# Variants of a minibinder for bacterial ribosomal protein bS6

The target is the bacterial small ribosomal subunit protein bS6.

Target sequence: MRQYETTFIIDPDLSEDGRGQIFEKIRTLIEKEKGLIVDFDEWGQRKLAYEIRKKTRGYYVCVNFCGSTQLVDELERTSRLDDKVMKYMTILLEDDVDVDKVKAKMAEIKKTKEEAEKKASEKDMDASDDDSADFDDTTDEEVESDKEEA

Starting binder sequence: GPYKDLLGTPFMAQVYLQARKMLRENGLPDDPEKTFFALHEVIAKGRFKNMDDAVDLVYREVTQ

A model of the two together, with the target as the first chain:
């Protein structure tokens, strides 16, 4: 099984629901083709460095997945036919991955995140007597970036 | 070229892939977002002669 990364540039004028329908279509296709979604990372709306389909902005999502070359062919075929997908680009990250190791790493990352959240929550409850000393933060100062630092 | 919707071509996908590999080989973070937008900048500037040149330009854009 191979590991891929496909970055999609989606029509920026879609509603959140319209975008969500495209994302569900991508997820369903990968799962139907027996792939594994490793990461589904929305980068958000960004200004394009050059126009695509006469638009100057796009909504970006980067999908990391394991699957077959047939999955990639189908993913790209359906993306090519969808007017709301302005562009897509797929790269092969790894030619032969151990799916069990990939799943274990994903589970470890999730566990570590949950433990960190639990530990932070417990620490807040136990150490609740701090910080009054800096009660009035000095955020009266206006946020003016020093533009000479370009 | 001065216009280009080169993103998504096999050539640019390979440039992106090679830049990502070069980052990993040099022990640097293989950041998809930074590398992808570096690719956009290199395409917009259009001043590369070949794939190796484009890869170097993307790598420099990420690492500066």
């Amino acid at each position: 099984m191979r590991q891929y990364e496909t970055t999609f540039i989606i029509d920026p004028d879609l509603s959140e629901d319209g975008r969500g329908q495209i994302f569900e279509k991508i997820r369903t296709l990968i799962e139907k083709e027996k792939g594994l979604i490793v990461d589904f990372d929305e980068w958000g709306q960004r200004k394009l460095a050059y126009e695509i389909r006469k638009k100057t902005r796009g909504y970006y999502v980067c999908v990391n997945f394991c699957g077959s070359t047939q999955l990639v062919d189908e993913l790209e075929r359906t993306s090519r036919l969808d007017d709301k997908v302005m562009k897509y680009m797929t790269i092969l990250l790894e030619d032969d991955v151990d799916v069990d190791k990939v799943k274990a790493k994903m589970a470890e990352i999730k566990k570590t995140k949950e433990e960190a959240e639990k530990k932070a929550s417990e620490k807040d409850m136990d150490a609740s007597d701090d910080d009054s000393a800096d009660f009035d933060d000095t955020t009266d100062e206006e946020v003016e970036s020093d533009k000479e630092e370009a | 070229g001065p216009y280009k919707d080169l993103l998504g071509t096999p050539f640019m996908a390979q440039v992106y892939l090679q830049a990502r590999k070069m980052l990993r080989e040099n022990g640097l973070p293989d950041d998809p977002e930074k590398t992808f937008f570096a690719l956009h900048e290199v395409i917009a500037k259009g001043r590369f002669k070949n794939m190796d040149d484009a890869v170097d330009l993307v790598y420099r854009e990420v690492t500066q």

All structures and binding outcomes described here come from computation, not from experiment.

## Variant 1: p.Leu7Met

The change p.Leu7Met is predicted to be tolerated, ranking about level with the starting design. In a binder loop, Leu7 makes a backbone hydrogen bond to target Tyr50, whereas Met7 rests against that residue. Binder Ile43 and Ala44 lose their contacts with target Tyr50 and Ala49, respectively. The starting sequence remains the working design.

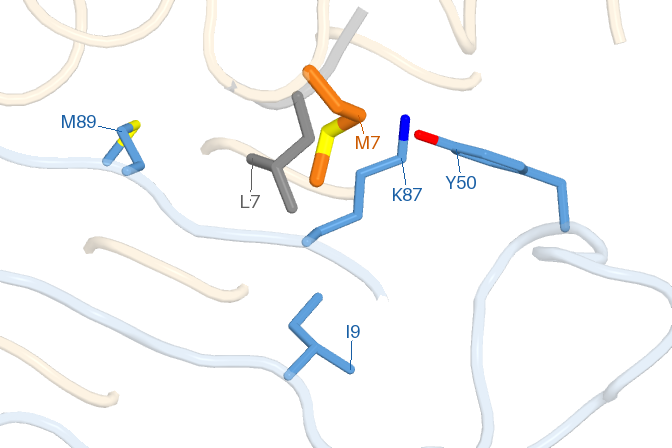
The p.Leu7Met site near target Tyr50 and Lys87, with the old side chain in gray, the new one in orange and target residues in blue. Dashes in these pictures mark polar contacts in a single prediction; only those that persist from model to model count as bonds in the text.

## Variant 2: p.Asp5Tyr, p.Pro32Lys, p.His40Tyr and p.Ala44Asp

Together these changes rank far worse and are discarded. Originally, binder Asp5 forms a salt bridge with target Lys87, while in helix 2, Pro32 meets target Trp43, His40 meets Ala49 and Tyr60, and Ala44 meets Ala49. The variant cannot be placed reliably on the target, and no single change can be blamed.

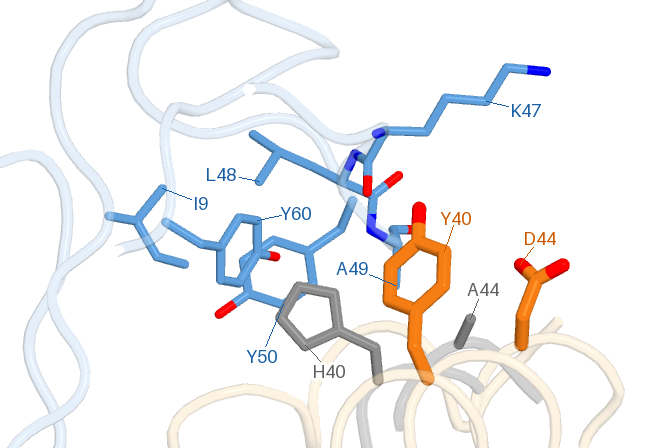
The changes p.His40Tyr and p.Ala44Asp near target Ala49, Tyr50 and Tyr60.

## Variant 3: p.Ala13Ile and p.Phe37Tyr

This pair is predicted to be severely damaging and is not kept. Binder Ala13, in helix 1, lies against target Met89, and Phe37, in helix 2, against target Trp43, Arg46 and Tyr60. Added bulk at either site might crowd the interface, but the variant's binding pose is too uncertain to tell.

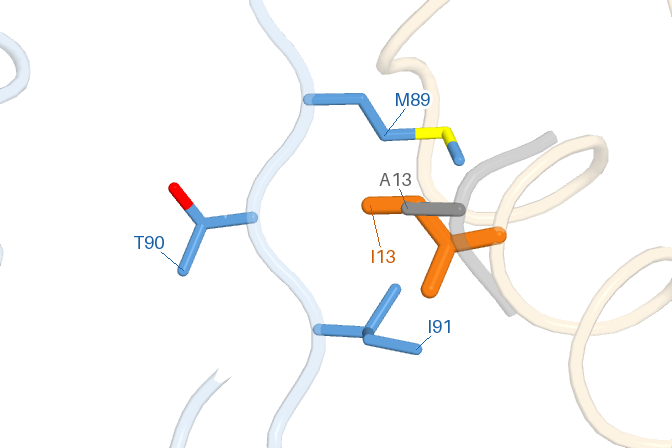
The change p.Ala13Ile beside target Met89, Thr90 and Ile91.

## Variant 4: p.Gly8Phe and p.Phe37Leu

The variant ranks better and becomes the working design. In the binder loop, Gly8 only grazes target Tyr88 and Met89, whereas Phe8 reaches Ile9, Ile52 and Lys87. Binder Leu37 keeps target Arg46 and Tyr60 but gives up Trp43. Binder Leu7 and Met12 gain contacts with target Tyr50 and Met89, respectively, while Ile43 leaves Tyr50. Extra hydrophobic burial may help, although neither change is tested alone.

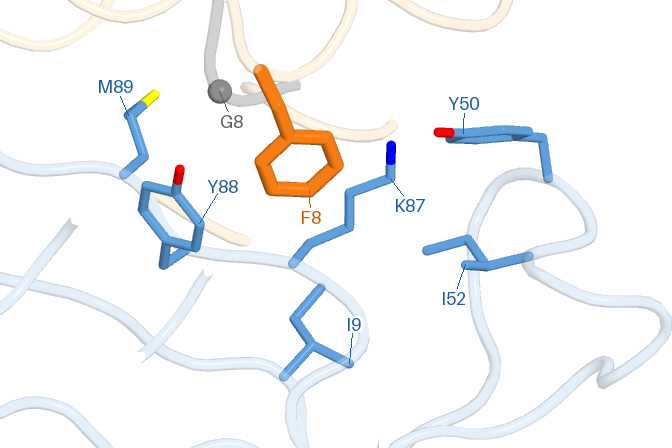
The change p.Gly8Phe among target Ile9, Ile52, Lys87, Tyr88 and Met89.

## Variant 5: p.Lys4Glu, p.Phe8Gly, p.Thr9Ser and p.Ala44Met

This combination ranks far worse than the working design and is dropped. It removes the Phe8 ring and alters binder Lys4 and Ala44, which touch target Tyr50 and Ala49, respectively. Binder Thr9 has no consistent partner. No dependable complex emerges, leaving the cause unresolved.

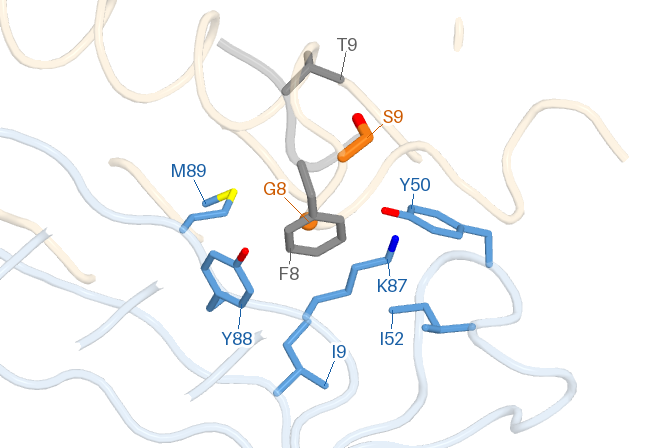
The changes p.Phe8Gly and p.Thr9Ser, with target Ile9, Ile52, Lys87 and Met89.

## Variant 6: p.Lys4Glu and p.Ala44Met

On their own, these two changes are predicted to be damaging, though less so than variant 5, and are not kept. Binder Glu4 still touches target Tyr50, and Met44 extends from target Ala49 to Tyr50. Binder Phe8 gains target Met89, but Pro32 loses Trp43 and His40 loses a hydrogen bond to Tyr60. Losses at both sites suggest that helix 2 sits less well.

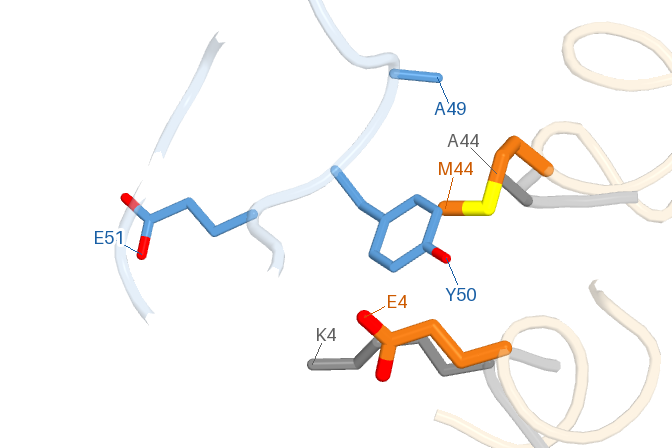
The changes p.Ala44Met and p.Lys4Glu near target Ala49, Tyr50 and Glu51.

## Variant 7: p.Met12Phe

The change p.Met12Phe ranks far worse and is rejected. Met12, in binder helix 1, lies against target Met89. Phe12 finds no lasting contact, and binder Phe8 picks up Met89. A rigid ring may fit here less well than a flexible chain, but the contacts hardly explain so large a decline.

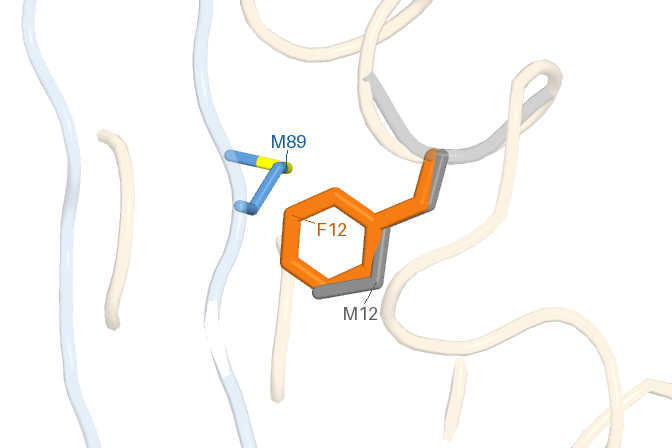
The change p.Met12Phe beside target Met89.

## Variant 8: p.Thr9Ser

Alone, p.Thr9Ser is predicted to be advantageous, and it joins the working design. Thr9, in the binder loop, has no consistent target contact, and Ser9 merely brushes target Met89. The contacts do not account for the gain.

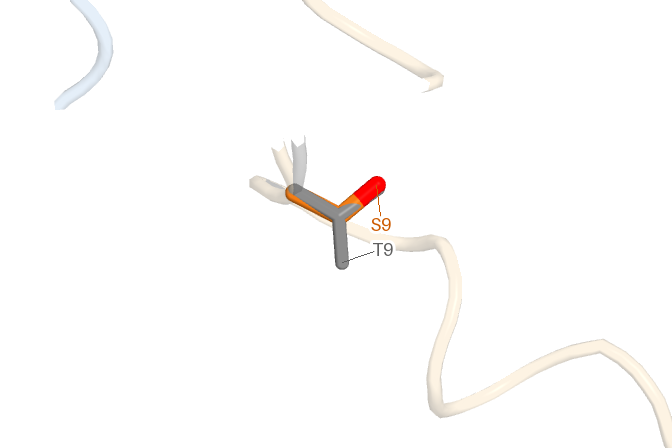
The change p.Thr9Ser, with no target residue close enough to be drawn.

## Variant 9: p.Lys4His, p.Pro32Ala, p.Leu37Tyr and p.Ala44Val

Heavy damage is predicted for this set, which is not retained. Binder His4, Ala32 and Val44 keep their respective partners, target Tyr50, Trp43 and Ala49. Binder Tyr37 gains target Trp43 and a hydrogen bond to Arg46 but leaves Tyr60. Binder His40 also loses its hydrogen bond to Tyr60, and Glu41 loses target Ala49. Disengagement from Tyr60 may matter, though no change is isolated.

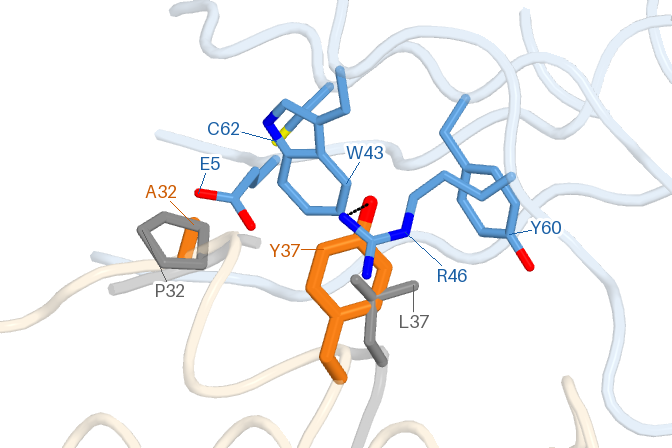
The changes p.Leu37Tyr and p.Pro32Ala near target Trp43, Arg46 and Tyr60.

## Variant 10: p.Phe8Gly and p.Tyr16Arg

The pair ranks far worse and is set aside. Besides removing the Phe8 ring, it replaces Tyr16 of binder helix 1, which hydrogen-bonds to target Glu5 and covers Met89 and Ile91. Arginine could pair with Glu5 but would probably cover that hydrophobic surface poorly. No reliable pose is available to check this or to separate the changes.

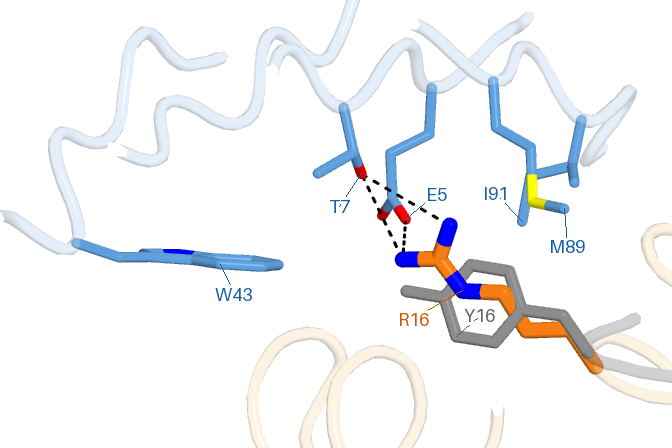
The change p.Tyr16Arg near target Glu5, Met89 and Ile91.

## Variant 11: p.Arg20Glu

This single change is predicted to be severely damaging, so Arg20 stays. From binder helix 1, it forms a salt bridge with target Glu5. Glutamate presumably turns that attraction into repulsion, and the variant has no well-defined position on the target.

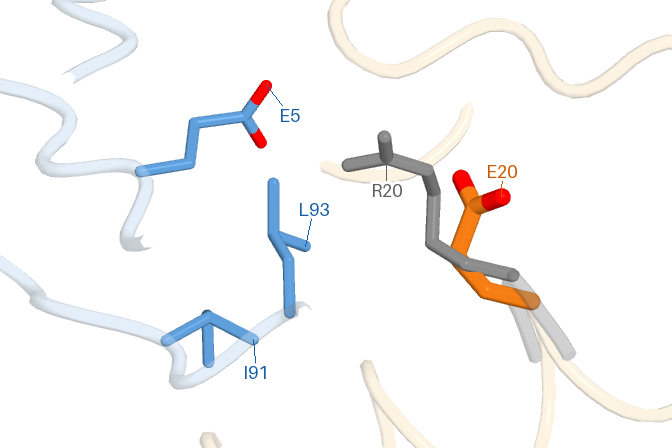
The change p.Arg20Glu near target Glu5, Ile91 and Leu93.

## Variant 12: p.Met12Phe and p.Glu33Met

These changes rank far worse and are not adopted. Binder Phe12 touches target Met89 this time, and Phe8 gains Tyr88 and Met89. In helix 2, Met33 keeps target Trp43 but lacks the salt bridge from Glu33 to target Arg46, while binder Glu41 loses Ala49. Since p.Met12Phe alone ranks far worse, the lost salt bridge need not be responsible.

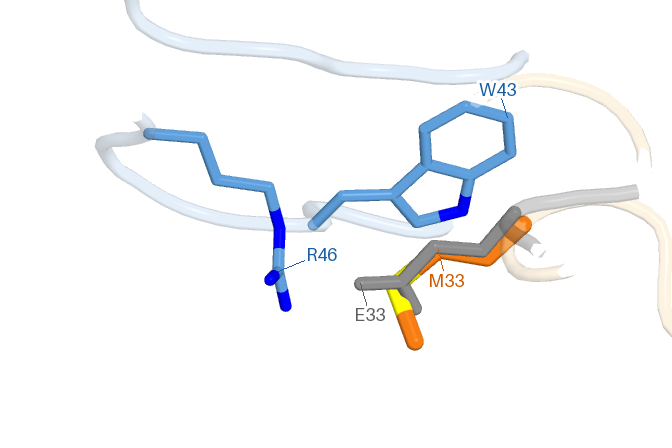
The change p.Glu33Met beside target Trp43 and Arg46.

## Variant 13: p.Lys4Trp

A much worse ranking follows p.Lys4Trp, which is discarded. Binder Lys4 touches only target Tyr50. Trp4 adds Ile9, Leu48, Ile52, Lys87 and a hydrogen bond to the Glu51 backbone, and binder Tyr3 and Phe8 also gain contacts. However, binder Leu7, Met12 and Leu37 lose target Tyr50, Met89 and Tyr60, respectively. The large indole seems to win its contacts by displacing established ones.

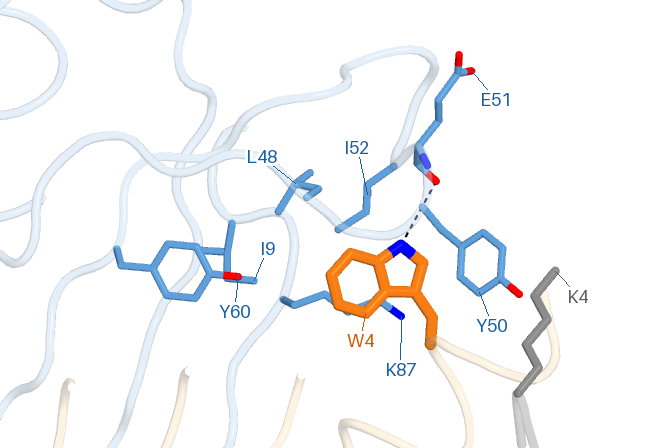
The change p.Lys4Trp among target Ile9, Leu48, Tyr50, Glu51, Ile52 and Lys87, with the old binder laid onto the new pose.

## Variant 14: p.His40Glu

The change p.His40Glu ranks better and enters the working design. His40, in binder helix 2, touches target Ala49 and hydrogen-bonds to Tyr60. Glu40 lies against both target Tyr50 and Tyr60 and hydrogen-bonds to each, while binder Pro32 gains target Glu5. A flexible side chain that reaches Tyr50 plausibly fits this site better than the imidazole ring.

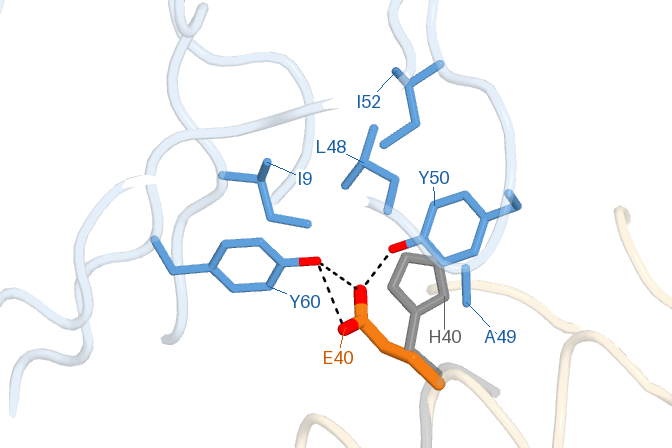
The change p.His40Glu near target Ala49, Tyr50 and Tyr60.

## Variant 15: p.Phe8Gly, p.Glu25Ala, p.Glu33Arg and p.Glu40Met

The combination is predicted to be advantageous, and all four changes are carried forward. Binder Gly8 gives up the ring's contacts with target Ile9, Tyr50, Lys87 and Met89, only skimming Tyr88 and Met89. Binder Met40 trades the tyrosine hydrogen bonds for nonpolar contact with target Ile9 and Tyr50, perhaps taking over surface that Phe8 vacates.

Binder position 25, in helix 1, has no regular partner either way. Arg33 keeps target Trp43 but replaces the salt bridge to Arg46 with a nearby like charge, normally a liability. Binder Leu7 moves from target Tyr50 to Lys87, Leu39 gains Met89 as Met12 loses it, and Ile43 regains Tyr50. No single change can be credited.

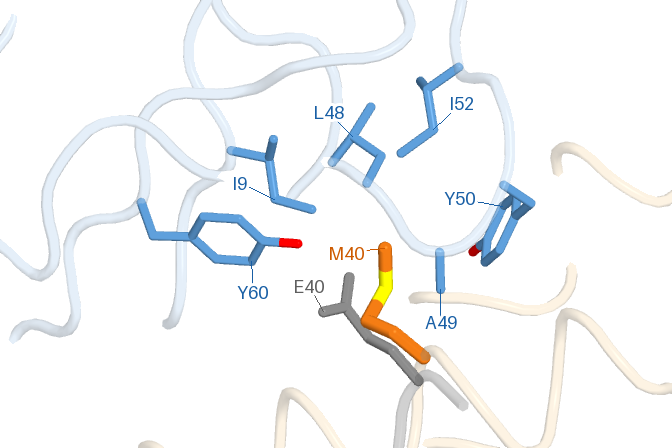
The change p.Glu40Met near target Ile9, Tyr50 and Tyr60.

## Variant 16: p.Glu41Gln

With an essentially unchanged ranking, p.Glu41Gln is predicted to be tolerated but is not adopted. Glu41, in binder helix 2, rests against target Ala49, and Gln41 makes only marginal contact. Neither the charge nor this contact appears important.

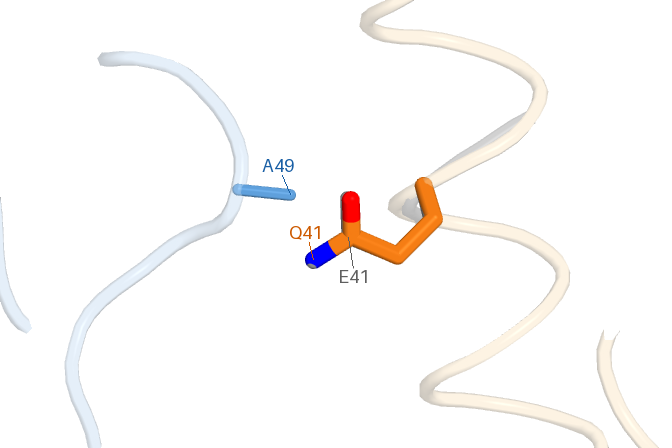
The change p.Glu41Gln beside target Ala49.

## Variant 17: p.Phe36Ser

The change p.Phe36Ser ranks far worse, leaving the working design as it is. Phe36, in binder helix 2, nestles among target Thr7, Trp43, Tyr60 and Met89. A small polar serine probably leaves this largely hydrophobic site unfilled, and no trustworthy pose is obtained.

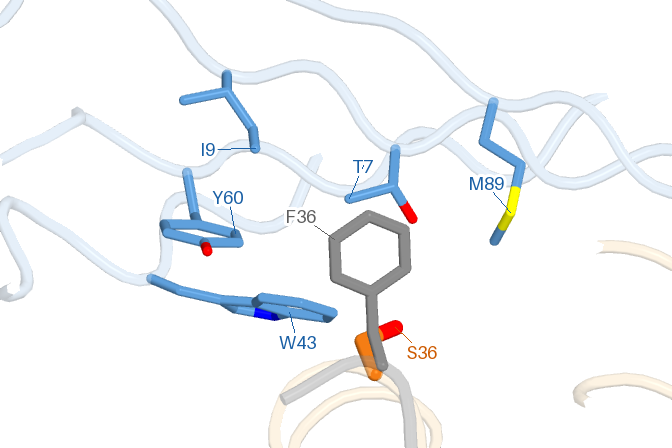
The change p.Phe36Ser among target Thr7, Trp43, Tyr60 and Met89.

## Final design and target preferences

The best design overall is variant 15, which ranks far better than the start and has a confidently predicted interface. Its net changes are p.Thr9Ser, p.Glu25Ala, p.Glu33Arg, p.Phe37Leu and p.His40Met.

Final binder sequence: GPYKDLLGSPFMAQVYLQARKMLRANGLPDDPRKTFLALMEVIAKGRFKNMDDAVDLVYREVTQ

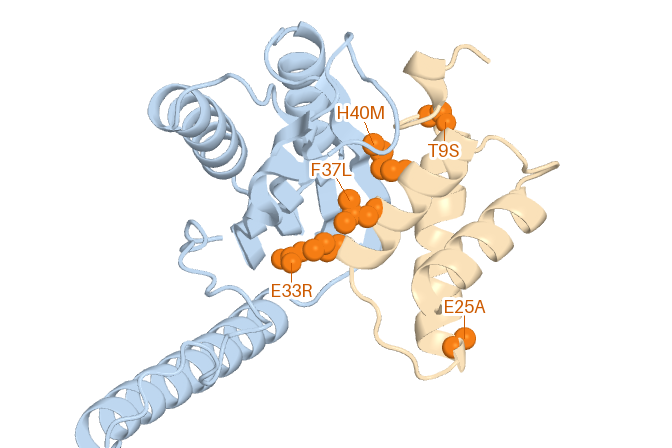
The final complex, with the target in pale blue, the binder in pale orange and side chains that differ from the start as orange spheres.

The predictions favor two helices covering the target's strands and the adjoining loop around Tyr50. Single changes give the clearest support for a large hydrophobic residue at binder position 36 and a positive charge at 20, opposite target Glu5. In helix 1, binder Ala13, Tyr16 and Leu17 cover target Met89 and Ile91, with Tyr16 also hydrogen-bonding to Glu5. In helix 2, Pro32 and Arg33 meet target Trp43, Leu37 meets Arg46 and Tyr60, Leu39 meets Met89, and Ile43 and Ala44 meet Tyr50. None of these supporting positions is tested alone.

At binder position 40, the predictions favor a flexible side chain reaching target Tyr50: glutamate, or methionine in a combination that includes Gly8. Serine is preferred to threonine at 9, and positions 7 and 41 accept conservative changes. They disfavor tryptophan at 4, phenylalanine at 12, glutamate at 20 and serine at 36, and caution against bulk that adds contacts while dislodging existing ones.